Nanobody variants against a helical patch of glutamate racemase

A tryptophan sits on a surface helix of bacterial glutamate racemase, with arginines and leucines nearby and acidic residues along a neighboring helix. This patch is the site for the nanobody variants compared here. All structures and shifts in affinity come from computation, with nothing measured at the bench.

Target sequence: MKDPKAPIGVFDSGVGGLTVLKALRRLLPREEFLYFGDTARVPYGGKPLAMVRRFAWEIAGFLLRQGVKAIVVACNTASSAALPDLAEDLSVPVFGVVEPAARAARGFRKVGLIGTQATVESGAYPRYVDLAWAKACPLFVPLVEEGLWDDPVALLVARHYLEDAPKDLEALILGCTHYPFLKGAIGAVLPGVALLDSAELTAQEVARALEAEGLLNPEGRGRTFHLVTGDPEAYRALAERLGERVEAVRRVSLEEL

Starting nanobody: AVQLQASGGGFVQPGGSLRLSCAASGFTSNRGFMNWFRQAPGKEREFVSEIFLKVGDAYYADSVKGRFTISRDNSKNTVYLQMNSLRAEDTATYYCAKRVYDRRRNDLVYYWGQGTQVTVSS

Numbering runs sequentially along each chain, without an antibody scheme. Each variant makes one substitution in the incumbent, the best design so far, which at first is the starting nanobody.

What does Y101H, in the binder's CDR3, do to the design? Predicted affinity is lower. The tyrosine rests against target L64, L90 and S91 and hydrogen bonds to S91, whereas the histidine variant cannot be placed reliably. The smaller, more polar ring probably covers the leucines less well and may not reach the serine. Y101 stays.

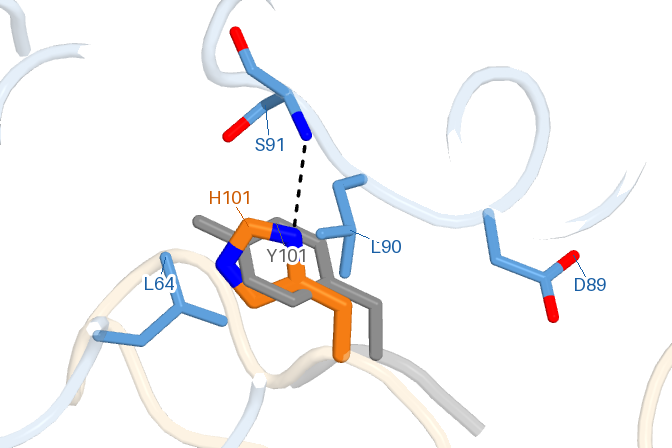
Binder Y101H, with the old side chain gray, the new one orange, and target L64, D89, L90 and S91 blue. These views use one predicted model apiece and draw its polar contacts as dashes; the description keeps to bonds found in a majority of the models.

How does N106F, farther along CDR3, compare with the incumbent? Its predicted affinity is much lower. The asparagine touches target L64 and hydrogen bonds to its backbone. Phenylalanine might seem a natural partner for leucine, but it is bulky and cannot make that bond. Either could be the problem, since the variant yields no dependable structure, and it is dropped.

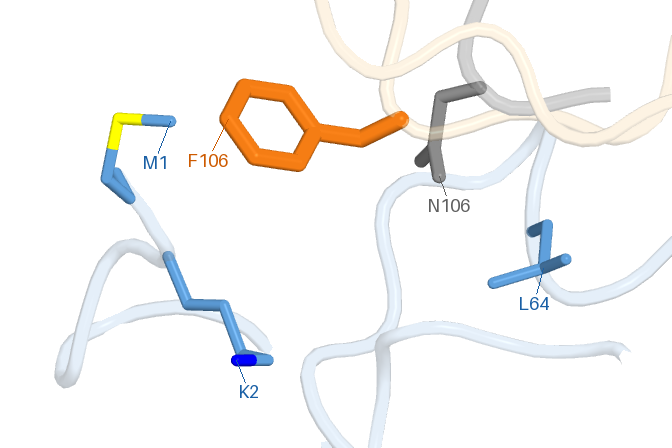
Binder N106F beside target M1, K2 and L64.

What follows from reversing a CDR2 charge with E50K? Predicted affinity is essentially unchanged, so the incumbent stands. The glutamate forms a salt bridge with target R54, while the lysine pairs with target D130 in a different binding arrangement. Because the nanobody has moved, the tie does not show that the original salt bridge is dispensable.

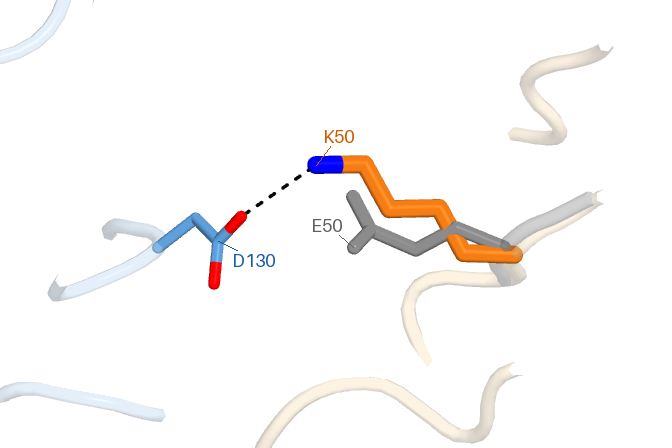
Binder E50K and target D130, with the old binder overlaid on the new pose.

Where does K54Y, also in CDR2, rank? It comes out far lower in predicted affinity. The binder's lysine lies against target D85 and forms a salt bridge with it. Tyrosine has no positive charge to offer the carboxylate, a likely cause, although the variant's position on the target is uncertain. K54 is retained.

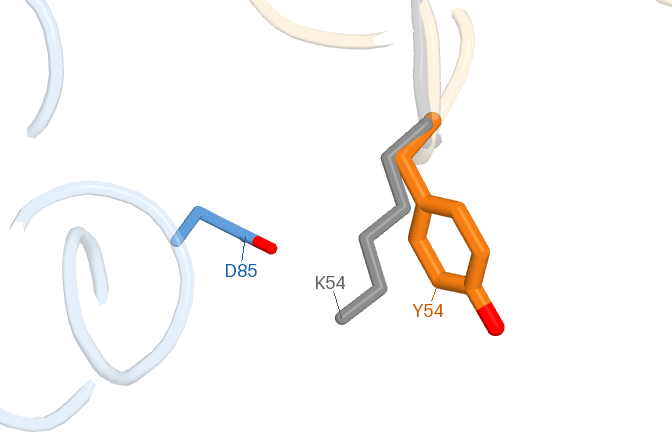
Binder K54Y and target D85, with the variant overlaid on the earlier design's pose.

What happens when L108N puts an amide into CDR3? The result is lower predicted affinity, and the leucine remains. It sits against target W57, G61 and L90, a largely nonpolar surface. No trustworthy arrangement emerges with asparagine, which is similar in size but would presumably give up water there without finding good hydrogen bonds in return.

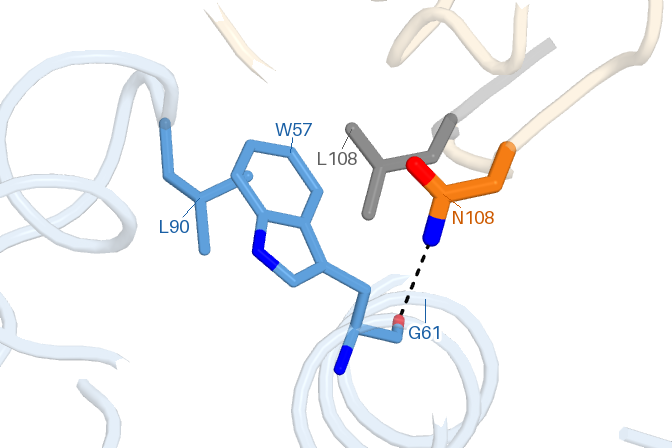
Binder L108N among target W57, G61 and L90.

How does the design respond to Y101K in CDR3? Predicted affinity is much lower, and the variant is set aside. Its contacts cannot be assigned with confidence, but a flexible, charged chain seems a poor replacement for the flat ring that covers target L64 and L90 and bonds through to S91.

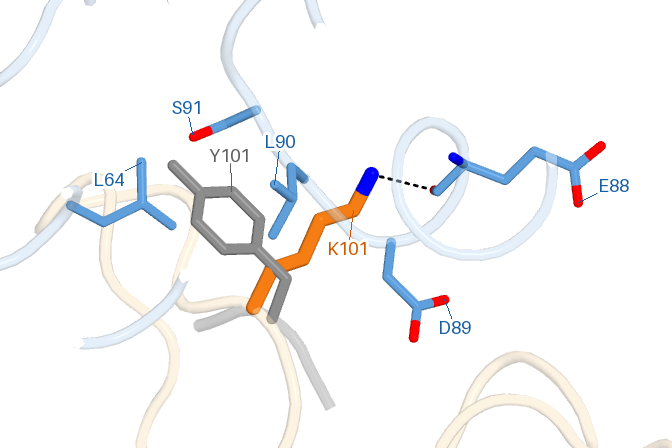
Binder Y101K with target L64, E88, D89, L90 and S91.

What is the effect of shortening a CDR3 side chain with N106A? This gives far lower predicted affinity and no reliable placement. Alanine lacks the amide that bonds to the backbone of target L64. Since a small and a large nonpolar residue both fare badly, polarity appears to matter here beyond size alone. N106 is kept.

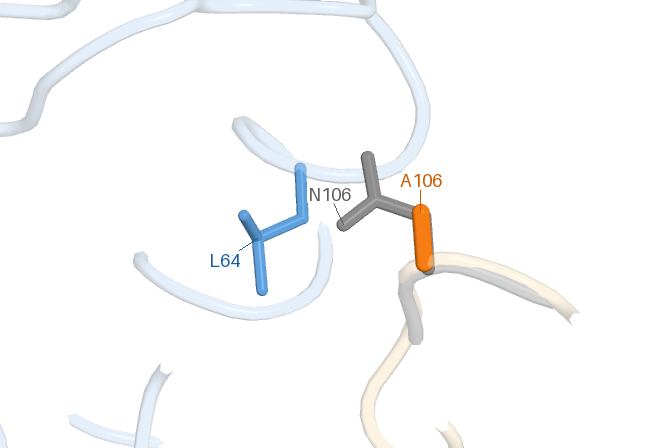
Binder N106A next to target L64.

What does Y101R bring to CDR3? Predicted affinity is far lower, leaving the incumbent in place. Arginine has a planar tip and can donate hydrogen bonds, but its length and charge probably suit target L64 and L90 less well than the tyrosine ring does. The modelled complex is too uncertain to confirm this.

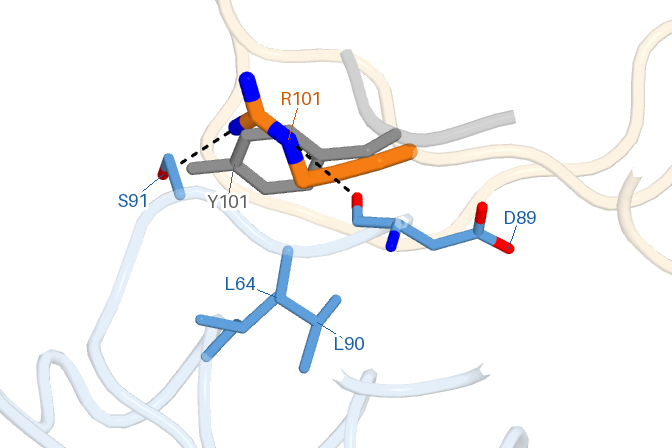
Binder Y101R with target L64, D89, L90 and S91.

What comes of exchanging one basic residue for another in CDR1, with R31K? Predicted affinity is much higher, and this variant becomes the incumbent. The arginine leans on target E88 and forms salt bridges with E88 and D89, while the lysine keeps only the bridge to D89.

Elsewhere, binder F33 gains contact with target R54, and binder Y101 and R103 gain hydrogen bonds to the target backbone at S91 and D89, respectively. Binder N106 loses its bond to target L64, and binder L108 loses touch with target L90. The lysine's own contacts do not explain the gain, which may come from the loops settling differently.

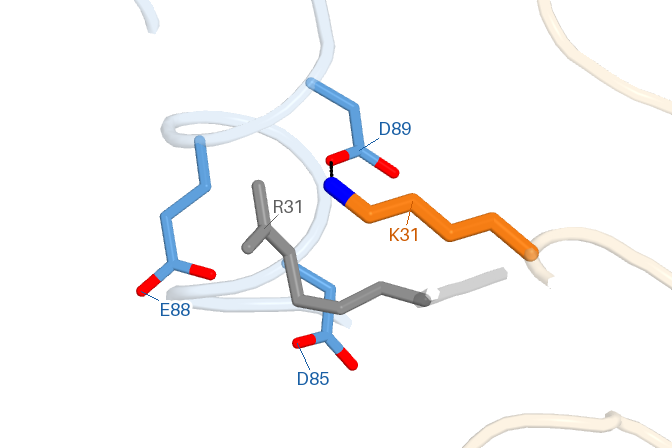
Binder R31K facing target D85, E88 and D89.

With K31 in place, how does Y101P fare? Its predicted affinity is far lower, so it is not adopted. The tyrosine now contacts target L64, D89 and L90 and hydrogen bonds to both the side chain and backbone of S91. Proline has neither that reach nor a hydroxyl, and it may distort CDR3, though there is no convincing structure to inspect.

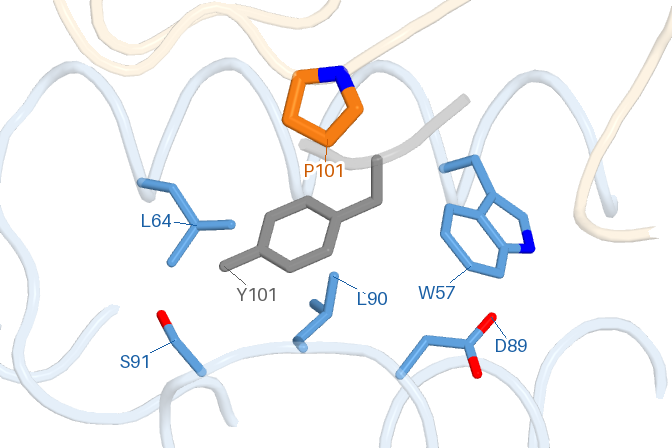
Binder Y101P overlaid on the earlier design's pose, with target W57, L64, D89, L90 and S91.

What does R99Y, at the start of CDR3, change? It gives higher predicted affinity and is carried forward with K31. The arginine hydrogen bonds to the backbone of target L257 but lies near the like charge of target R65. The tyrosine only grazes target W57 and E58, so relief of repulsion is a likelier explanation than new packing. Meanwhile binder L108 gains contact with target G61, binder R103 loses its bond to target D89, and binder N106 parts from target L64.

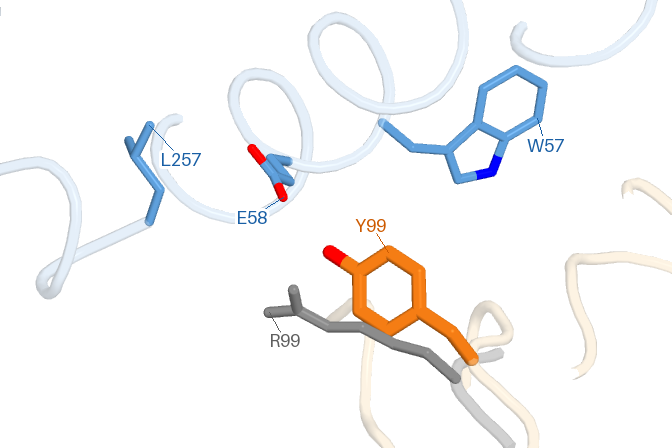
Binder R99Y with target W57, E58 and L257.

How does Y101R behave in an incumbent carrying K31 and Y99? Predicted affinity is again much lower, and the substitution is rejected. The tyrosine touches target L64, D89, L90 and S91, but arginine touches only S91 and makes no hydrogen bond to it. Binder L108 regains target L90, apparently too little to compensate.

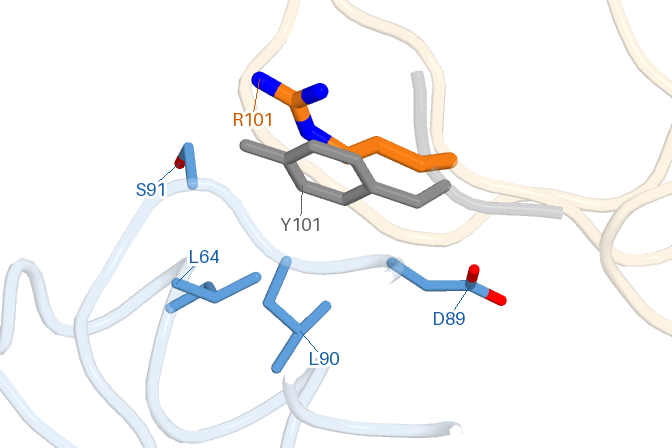
Binder Y101R near target L64, D89, L90 and S91.

What about a larger aromatic residue at the same position, Y101W? Predicted affinity is far lower. Tryptophan still lies against target L64, D89, L90 and S91, but the hydrogen bonds to the serine and its backbone are gone. This suggests that covering the surface is not enough and that the tyrosine hydroxyl matters, although extra bulk could also contribute. The incumbent keeps Y101.

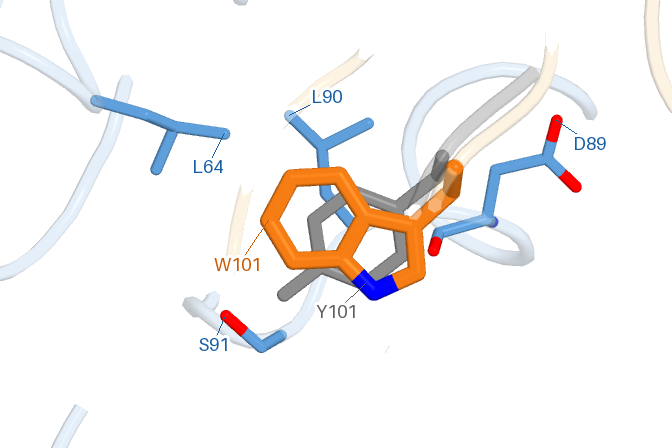
Binder Y101W against target L64, D89, L90 and S91.

How does F33H, in CDR1, measure up? Much lower predicted affinity rules it out. Phenylalanine spans target R53, R54 and W57, whereas histidine reaches only W57. The smaller, more polar ring probably fits the long arginine side chains less well. New contacts from binder K31, Y99 and L108 to the target's E88 backbone, W57 and L90, respectively, do not make up the difference.

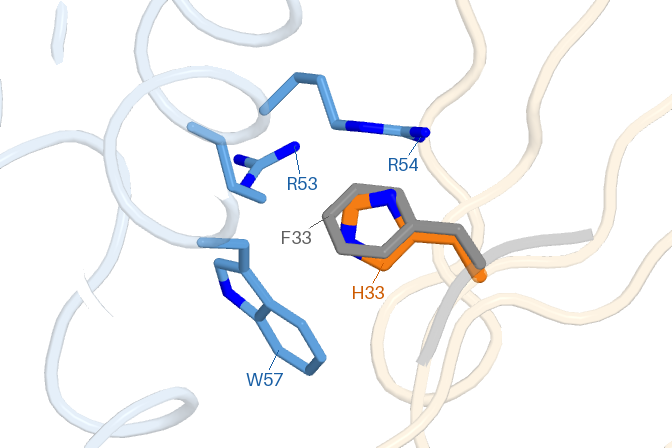
Binder F33H with target R53, R54 and W57.

What results from moving a side-chain branch in CDR3 with L108I? Predicted affinity is higher, and the variant takes over as incumbent. Leucine touches target W57 and G61, and isoleucine keeps these while adding A60 and L90. The two residues are equal in size and both nonpolar, so the gain plausibly reflects a closer match of shape.

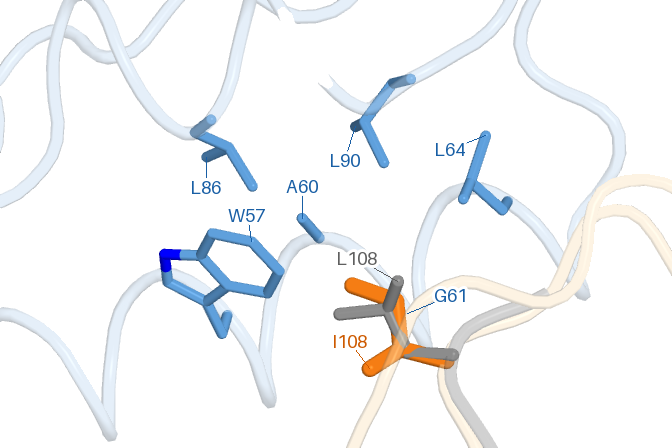
Binder L108I among target W57, A60, G61, L64, L86 and L90.

The best design overall combines R31K, R99Y and L108I. Its predicted affinity is much higher than that of the starting nanobody, and its interface is modelled with confidence.

Final nanobody: AVQLQASGGGFVQPGGSLRLSCAASGFTSNKGFMNWFRQAPGKEREFVSEIFLKVGDAYYADSVKGRFTISRDNSKNTVYLQMNSLRAEDTATYYCAKYVYDRRRNDIVYYWGQGTQVTVSS

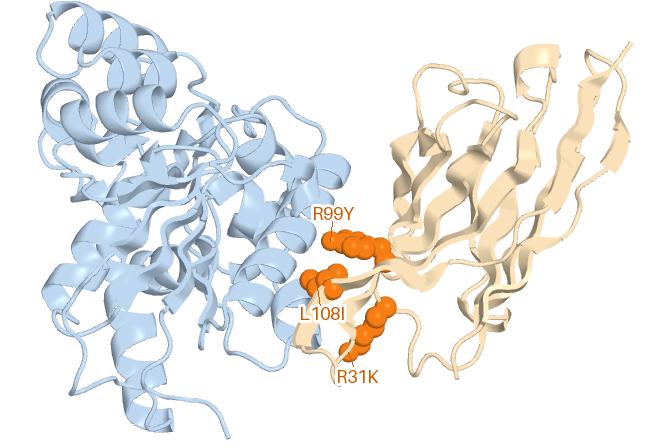
The whole final complex, with the target pale blue, the binder pale orange and the side chains that differ from the start as orange spheres.

Against this target, the predictions favor a nonpolar center around target W57, supplied by binder F33, F52 and I108. Phenylalanine is preferred to histidine at binder position 33, and position 108 wants an aliphatic side chain, with isoleucine ahead of leucine. Binder position 101 calls for tyrosine, whose ring covers target L64 and L90 while it hydrogen bonds to S91. Position 106 favors a small polar amide, which in the final model also bonds to target S91. At binder position 99, tyrosine is preferred to arginine and ends up against target R54 and E58.

Around that center, the predictions favor complementary charges. Binder K31 pairs with target D89, and binder K54 with target D85 and E88. Binder E50, D57 and D107 meet target R54, R53 and R65, respectively, although reversing E50 ties in another arrangement, and D57 and D107, like F52, are never varied. The predictions argue against polar replacements in the center, nonpolar ones at binder position 106, losing the charge of binder K54, placing a positive charge near target R65, and exchanging Y101 even for another aromatic residue.